The target is a RelE/ParE family toxin from a Campylobacterota toxin-antitoxin system: MKIIKNISFDDNLLSILKYISKDSISRAKNFKNQLDKKIKNIPNMPFKARQSIHFNDIFVRDLIFKGYTIPYLIDEDLDVIVILDIFKWQTR

The starting design is a 79-residue minibinder: NREEHKKEIAENEEKLKEYAKEIVATEGADRAYYAIKFARSQVKIIKNLSAIFGPISKGEAAELREKLFTKNYLAAKAQ

Modelled complex:
Amino acid sequence: MKIIKNISFDDNLLSILKYISKDSISRAKNFKNQLDKKIKNIPNMPFKARQSIHFNDIFVRDLIFKGYTIPYLIDEDLDVIVILDIFKWQTR
Amino acid sequence: NREEHKKEIAENEEKLKEYAKEIVATEGADRAYYAIKFARSQVKIIKNLSAIFGPISKGEAAELREKLFTKNYLAAKAQ
């Protein structure tokens, strides 16, 4: 199963990495490296992450990483996983 | 038939443009919602292309999805 990342995910990740880098470049590098490993592992167990309660769709899963939400779509018809976005819920 | 498949492709190409505008204009869960809508319209386009031209490989489908998203996203950002 192939992984596709929407370019908007790359844009939003870059913004997050810039934010973390203001505190520590090392922490931003670790954040990216660990996230890349998590994403690379999704095809091994695509349904392991929780179904998003916000989208009510079994094929849309939310990977939670360090307080960030990474929604992704499992497309069994085309045998791909689409990394849709990365964001943090703004509850406060 | 071919004409019905072509019509479905055109309708979903218009939807891609609209969803990309919303992806650029929104954040968080709202943005993710439109990204899902975008992704589903891509599937409809690919399935209808496959019905016209024969099976599309996983690699070809992935490449087309990336091109469709990038094209529409960059166009929406430019506006």
């Amino acid at each position: 199963m192939k992984i596709i990342k929407n370019i908007s995910f790359d844009d939003n990740l870059l913004s997050i990495l810039k934010y973390i880098s203001k505190d520590s470049i090392s922490r931003a590098k670790n954040f990216k490296n660990q996230l890349d490993k998590k994403i690379k592992n999704i095809p091994n167990m695509p349904f392991k992450a929780r179904q998003s309660i916000h989208f009510n769709d079994i094929f849309v899963r939310d990977l939670i990483f360090k307080g960030y939400t990474i929604p992704y779509l499992i497309d069994e018809d085309l045998d791909v996983i689409v990394i849709l976005d990365i964001f943090k819920w703004q509850t406060r | 038939n071919r004409e019905e498949h072509k019509k479905e492709i055109a309708e979903n190409e218009e939807k891609l443009k609209e969803y990309a505008k919303e992806i650029v204009a929104t954040e968080g869960a709202d943005r993710a919602y439109y990204a899902i809508k975008f992704a589903r319209s891509q599937v409809k386009i690919i399935k209808n292309l496959s019905a016209i031209f024969g099976p599309i490989s996983k690699g070809e489908a992935a490449e087309l999805r990336e091109k469709l998203f990038t094209k529409n996203y960059l166009a929406a950002k430019a506006q």

The binder meets the target with its second and third helices. Helix 2 covers a largely hydrophobic surface formed by target Phe55, Val60, Leu84 and Trp89, while helix 3 lies along target Ile4, Asn6, Ile7, Ser8 and Leu78. Binder lysines and arginines form salt bridges with target Asp11, Asp57, Asp75, Asp77, Asp79 and Asp85. All structures and effects described here are computed, and none is measured in a laboratory. Each step mutates the parent, meaning the best binder so far, and is judged against it.

Step 1 changes lysine 47 to valine and tyrosine 73 to phenylalanine. Lys47 pairs with target Asp77, and Tyr73 rests on target Ile7 and Ser8 while hydrogen bonding to Asp11. Predicted binding is weaker, and the parent stays. Val47 makes no stable contact, and Phe73 keeps the packing but has no hydroxyl for Asp11. Losing these polar links is a plausible cause, although binder Arg31 also loses its hydrogen bonds.

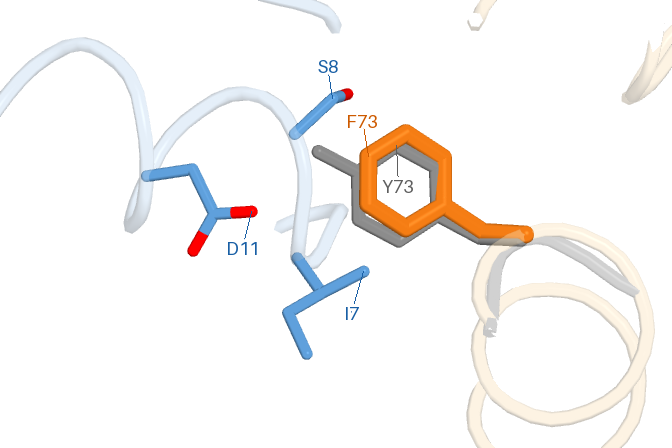
Tyrosine 73 to phenylalanine, with the old side chain gray, the new one orange, and target Ile7, Ser8 and Asp11 blue. Dashes in these pictures mark polar contacts in a single prediction; the text counts only contacts that most of the models share.

Step 2 combines arginine 40 to phenylalanine with phenylalanine 69 to glutamine. Arg40 forms a salt bridge with target Asp57, and Phe69 lies across target Asn6, Ile7 and Ser8. The variant ranks worse and is dropped. Phe40 trades the salt bridge for contact with target Val60 and Leu73, while Gln69 hydrogen bonds to the Ile7 backbone but leaves Ser8. The new contacts apparently do not repay those lost.

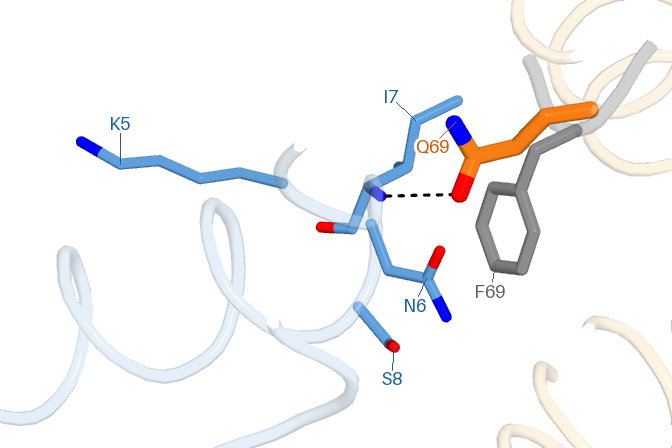
Phenylalanine 69 to glutamine, beside target Lys5, Asn6, Ile7 and Ser8.

Step 3 mutates lysine 47 to isoleucine and phenylalanine 69 to arginine, replacing the partner of target Asp77 and the ring over target Asn6 to Ser8. Computed binding goes down sharply, so the parent is retained. The model cannot place this variant reliably, leaving no contacts to read. A charged, flexible chain may be a poor substitute for the ring, but its effect is not isolated.

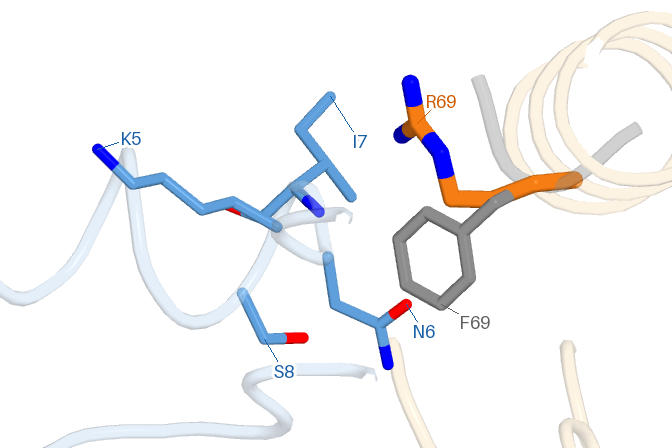
Phenylalanine 69 to arginine, with target Lys5 through Ser8.

Step 4 changes alanine 10 to lysine and arginine 31 to glutamine. Ala10, in helix 1, has no lasting target contact. Arg31, in helix 2, pairs with target Asp85 and hydrogen bonds to Asn12 and the Ile86 backbone. The variant ranks better and becomes the parent. Lys10 stays off the interface, and Gln31 keeps the Asn12 bond and contact with Asp85 but loses the salt bridge and backbone bond. Although binder Arg65 now reaches target Val82, the contacts do not readily explain the gain.

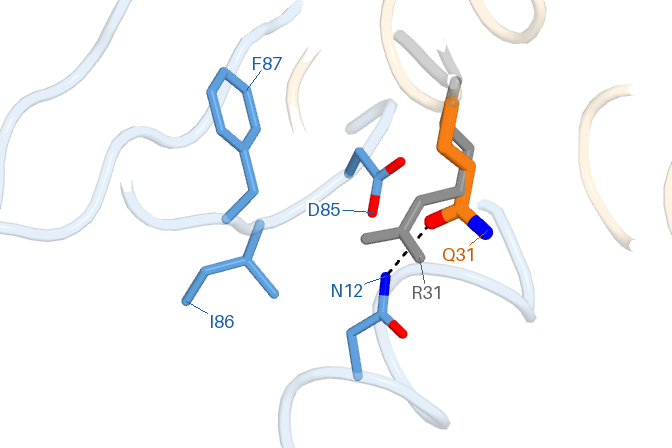
Arginine 31 to glutamine, among target Asn12, Asp85, Ile86 and Phe87.

Step 5 mutates alanine 61 to glycine, removing a helix 3 methyl group that rests against target Leu78. Predicted binding is stronger, and the mutation is carried forward. Gly61 only grazes Leu78, and the salt bridge from binder Lys47 to target Asp77 disappears. The helix may settle differently without the methyl, but the contacts show only losses and leave the result unexplained.

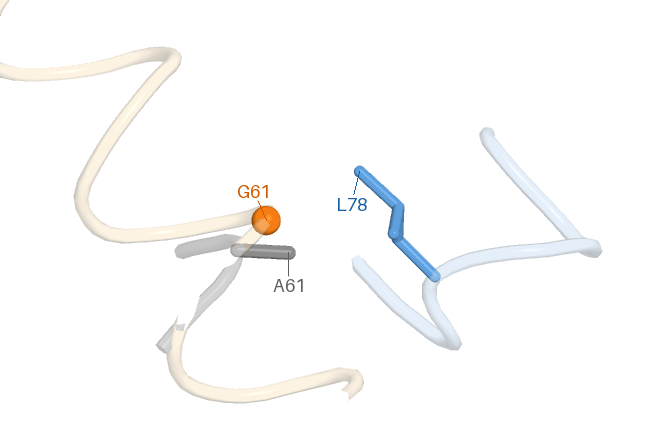
Alanine 61 to glycine, next to target Leu78.

Step 6 changes arginine 40 to valine, replacing the helix 2 partner of target Asp57. The variant is predicted to bind far more weakly and is discarded. No dependable binding arrangement emerges. This mutation stands alone, so it shows that position 40 matters to the prediction. Neither valine nor the earlier phenylalanine can pair with Asp57, suggesting a need for a long, positive side chain.

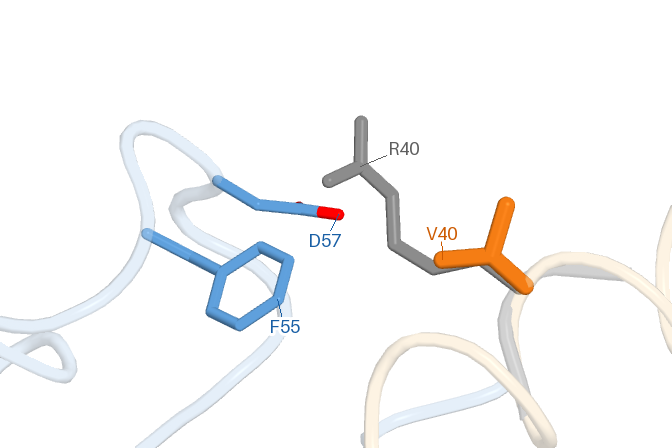
Arginine 40 to valine, superimposed on the parent's pose near target Phe55 and Asp57.

Step 7 pairs glutamate 66 to methionine with phenylalanine 69 to glutamine. Glu66 contacts target Ile4, and Phe69 covers target Asn6 to Ser8. Computed binding goes down by a wide margin, and neither is kept. Met66 merely brushes Ile4 and Lys5, while Gln69 again bonds to the Ile7 backbone and gives up Ser8. Binder Thr70 and Tyr73 also lose packing, so this part of helix 3 probably sits less closely.

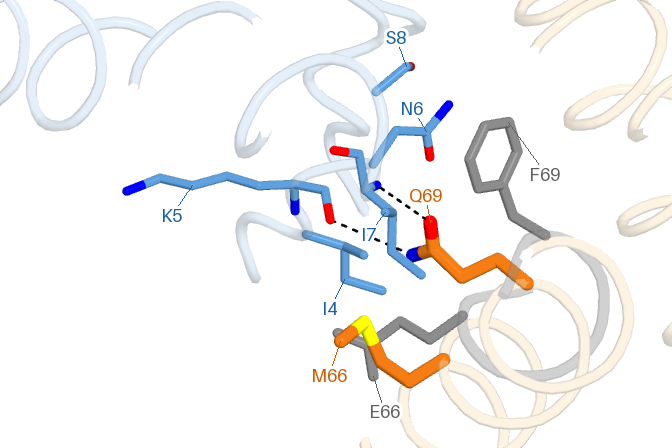
Phenylalanine 69 to glutamine and glutamate 66 to methionine, along target Ile4 through Ser8.

Step 8 introduces glutamine 31 to histidine and alanine 62 to glutamate. Gln31 engages target Asn12 and Asp85, and Ala62 lightly contacts target Lys2, Ile4, Leu78 and Val80. The variant ranks far worse and is set aside. Its position on the target is uncertain. Glutamate may be too large and charged for the mostly hydrophobic surroundings of position 62, though the histidine could also be responsible.

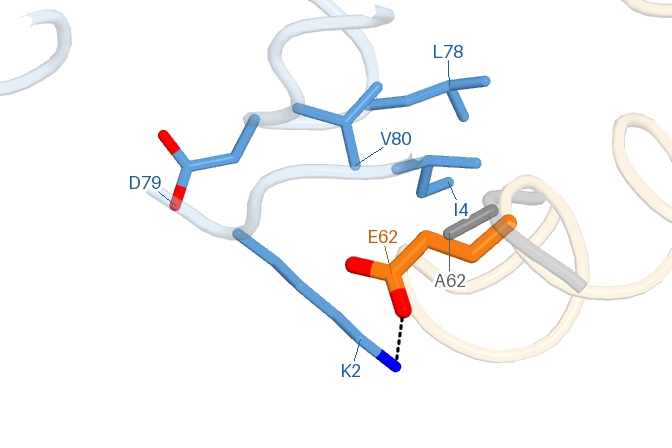
Alanine 62 to glutamate, with target Lys2, Ile4, Leu78, Asp79 and Val80.

Step 9 changes aspartate 30 to lysine and glutamine 31 to arginine. Asp30 has no consistent partner, and Gln31 contacts target Asn12 and Asp85. Computed binding goes up, making this the new parent. Arg31 recovers its salt bridge with Asp85 and its bond to the target Ile86 backbone, while Lys30 makes no stable contact. Both the restored links and a more positive charge near an acidic site may contribute.

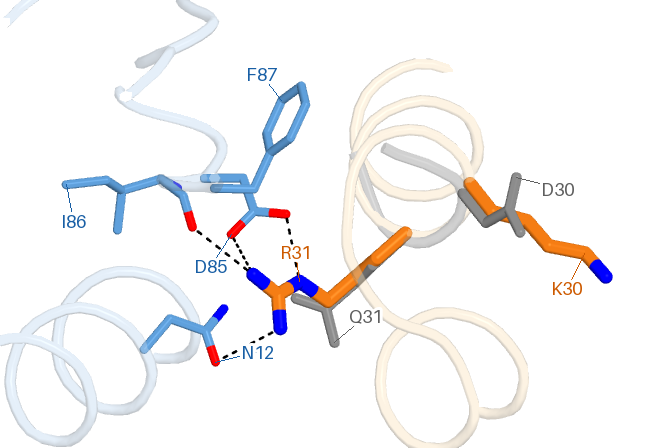
Glutamine 31 to arginine and aspartate 30 to lysine, with target Asn12, Asp85, Ile86 and Phe87.

Step 10 mutates glycine 28 to tyrosine and alanine 35 to leucine. Gly28, in the loop before helix 2, skims target Asp85 and Phe87, and Ala35 just reaches target Leu84. Predicted binding is much weaker, and the parent stands. Tyr28 lies against target Lys88, Trp89 and Gln90, and Leu35 meets Asp85, but binder Arg31 loses target Asn12. The added bulk may displace the start of helix 2.

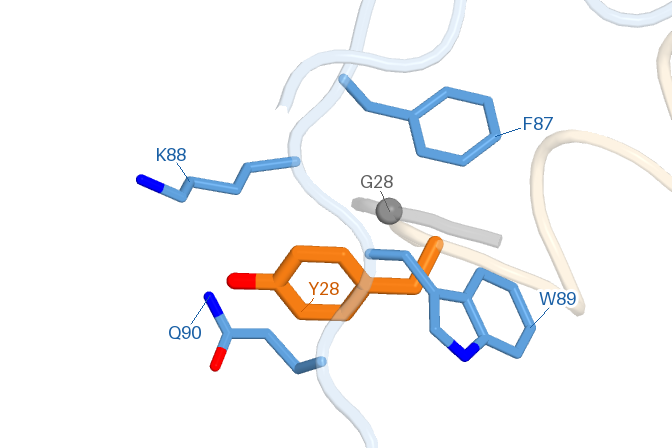
Glycine 28 to tyrosine, beside target Phe87, Lys88, Trp89 and Gln90.

Step 11 combines lysine 15 to leucine with arginine 31 to glutamate. Lys15, in helix 1, has no regular target contact, whereas Arg31 links target Asn12, Asp85 and Ile86. The variant ranks much worse and is dropped. The model finds no reliable placement for it. Glu31 would be expected to repel Asp85, and both mutations make the binder more negative.

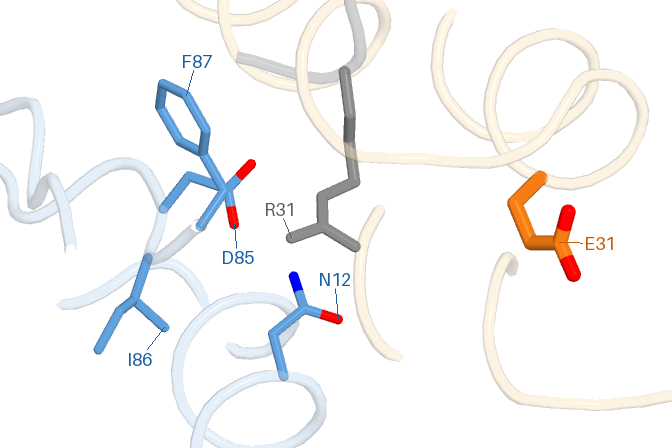
Arginine 31 to glutamate, superimposed on the parent's pose with target Asn12, Asp85, Ile86 and Phe87.

Step 12 changes glycine 28 to phenylalanine and threonine 70 to arginine. Gly28 lies at the edge of target Asp85 and Phe87, and Thr70 rests on target Ile7. Computed binding goes down steeply, and both are discarded. Phe28 reaches target Gln90, and Arg70 keeps the Ile7 contact, which explains little. Since both aromatic replacements at position 28 accompany large losses, the loop may need glycine's small size or backbone freedom.

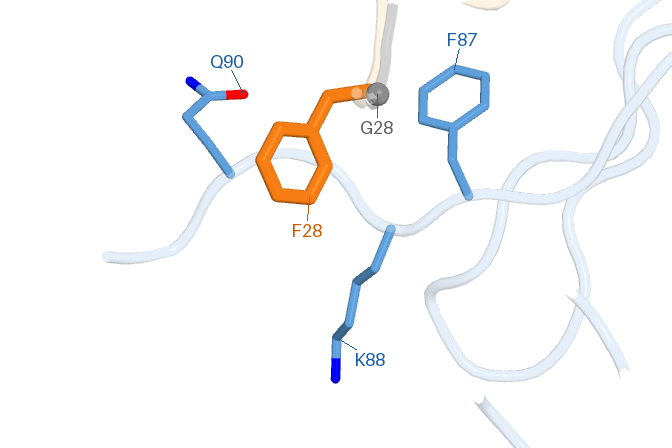
Glycine 28 to phenylalanine, near target Phe87, Lys88 and Gln90.

Step 13 mutates lysine 6 to glutamate at a helix 1 position with no persistent target contact. The variant is predicted to bind much more weakly and is not kept. Glu6 also stays clear of the target, and the small contact shifts elsewhere do not account for the loss. Reversing the charge may reduce long-range attraction to the acidic site or disturb the binder's own fold.

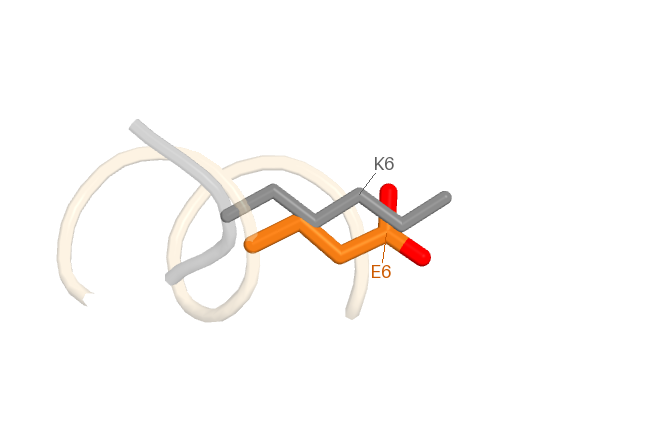
Lysine 6 to glutamate, with no target residue near enough to draw.

Step 14 introduces glycine 61 to isoleucine and alanine 62 to glutamine. Both original residues lightly touch target Leu78, and Ala62 also approaches target Ile4 and Val80. Predicted binding is far weaker, leaving the parent unchanged. Ile61 presses on Leu78 and Gln62 on target Lys2 and Ile4, while binder Arg31 loses its bond to the target Ile86 backbone. Larger side chains here may wedge the binder out of position.

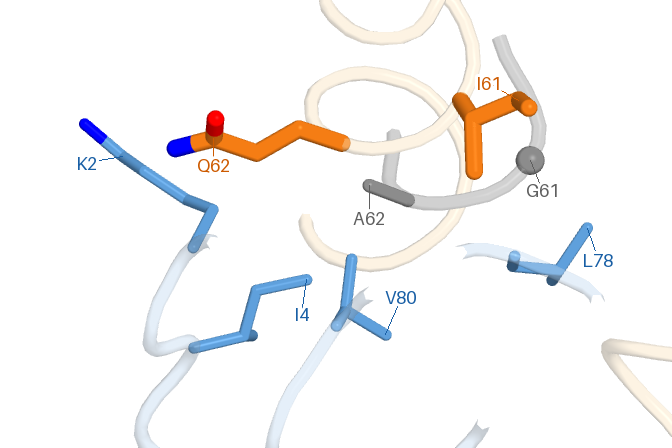
Alanine 62 to glutamine and glycine 61 to isoleucine, with target Lys2, Ile4, Leu78 and Val80.

Step 15 changes alanine 32 to valine and lysine 58 to tryptophan. Ala32 sits against target Phe87, and Lys58 against target Leu78 and Asp79. The variant ranks far worse and is set aside. Val32 adds target Phe55 and Pro71, and Trp58 moves to target Lys2 and Val80, but binder Arg31 separates from target Asn12. That separation, or the loss of positive charge beside Asp79, may outweigh the extra packing.

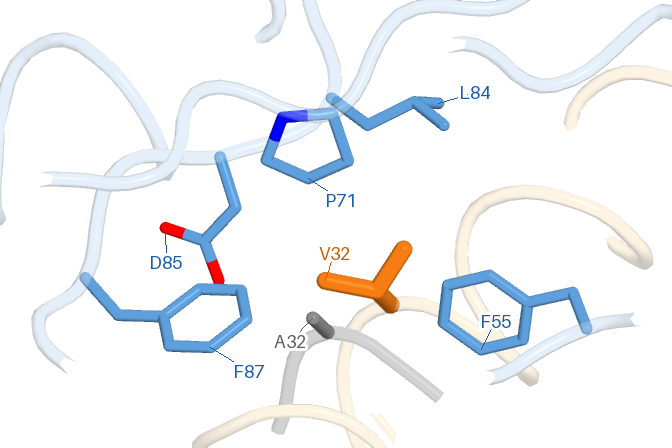
Alanine 32 to valine, among target Phe55, Pro71, Leu84, Asp85 and Phe87.

Step 16 pairs isoleucine 36 to tyrosine with phenylalanine 69 to methionine. Ile36 nestles among target Phe55, Val60 and Leu84, and Phe69 spans target Asn6 to Ser8. Computed binding goes down, and the parent is retained. Tyr36 gains a hydrogen bond to target Asp57 but leaves Leu84. Met69 misses Ser8, and binder Thr70 and Leu74 lose target Ile7. The original shapes probably fit these surfaces more closely.

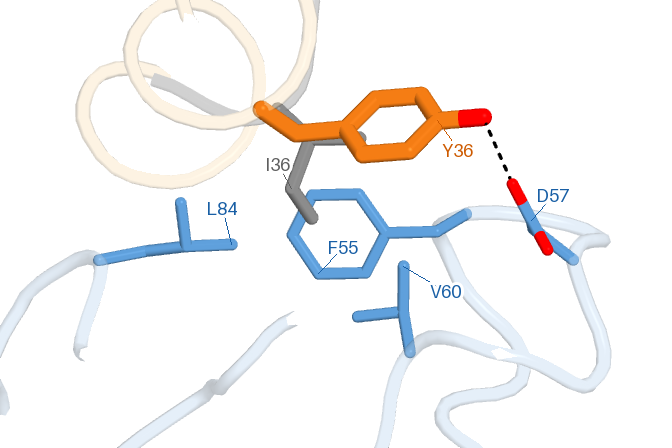
Isoleucine 36 to tyrosine, with target Phe55, Asp57, Val60 and Leu84.

Step 17 mutates glycine 61 to alanine and arginine 65 to tyrosine. Gly61 grazes target Leu78, while Arg65 contacts target Ile4, Leu78 and Val82 and pairs with Asp75. The variant is predicted to bind more tightly and becomes the parent. Ala61 rests on Leu78 again. Tyr65 lies against target Leu73, Val80 and Val82 and hydrogen bonds to Asp75. A ring with a polar tip plausibly suits this hydrophobic patch and its acidic edge, although the tyrosine is not tested alone.

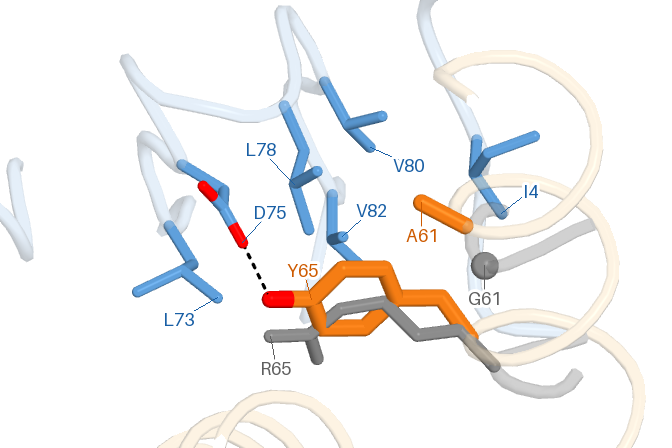
Arginine 65 to tyrosine and glycine 61 to alanine, with target Ile4, Leu73, Asp75, Leu78, Val80 and Val82.

Step 18 changes tyrosine 33 to glutamine and alanine 35 to glutamate. Tyr33 contacts target Phe55, and Ala35 contacts target Leu84. Predicted binding is much weaker, and neither is kept. Gln33 still meets Phe55. Glu35 hydrogen bonds to target Ser8 but sits close to the negative target Asp85, and binder Arg31 loses its hold on target Asn12. Charge repulsion and crowding are likely contributors.

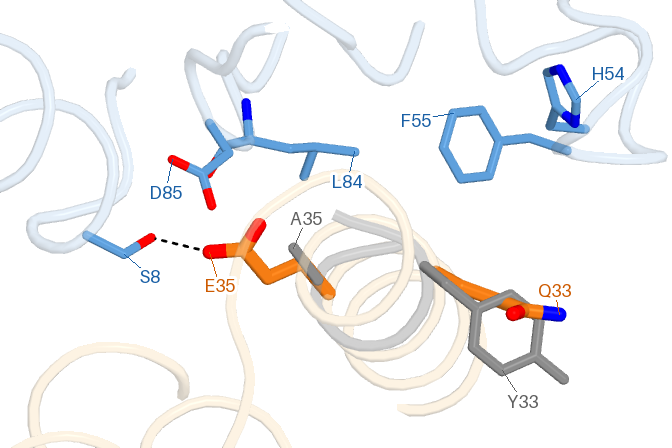
Alanine 35 to glutamate and tyrosine 33 to glutamine, with target Ser8, His54, Phe55, Leu84 and Asp85.

The best design overall comes from step 17: NREEHKKEIKENEEKLKEYAKEIVATEGAKRAYYAIKFARSQVKIIKNLSAIFGPISKGEAAELYEKLFTKNYLAAKAQ

It ranks far better than the starting design, and its interface is predicted with confidence. Because positions 31 and 61 return to their original residues, its net mutations are alanine 10 to lysine, aspartate 30 to lysine and arginine 65 to tyrosine.

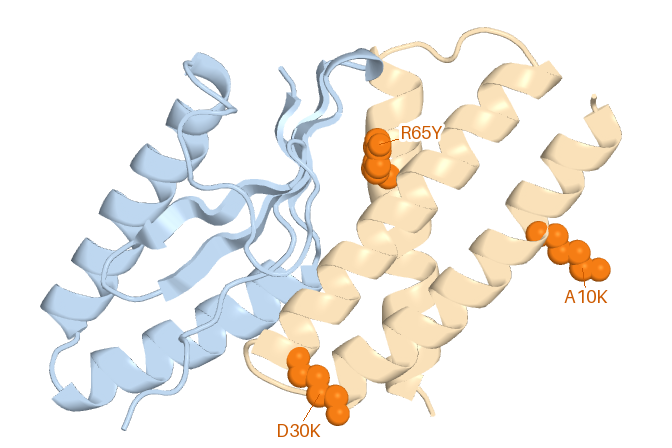
The final complex, with the target pale blue, the binder pale orange and side chains that differ from the start as orange spheres.

Against this target, the predictions favor hydrophobic packing bordered by partners for the target's aspartates. On binder helix 2, that means Ile36 against target Phe55 and Val60, Arg40 paired with target Asp57, and Arg31 reaching target Asn12 and Asp85, although glutamine is tolerated at 31. On helix 3, it means Tyr65 over target Leu73, Val80 and Val82 with its hydroxyl at Asp75, and the rings of Phe69 and Tyr73 over target Ile7 and Ser8. Binder Lys58 and Lys77 supply partners for target Asp79 and Asp11.

The predictions also favor glycine or alanine at binder positions 28, 32, 35, 61 and 62, and lysine at the noncontacting positions 6, 10 and 30, though most of this evidence comes from paired mutations. They disfavor bulk at those small positions, replacement of the ring at 69, removal of Arg40, and added negative charge, particularly near target Asp85.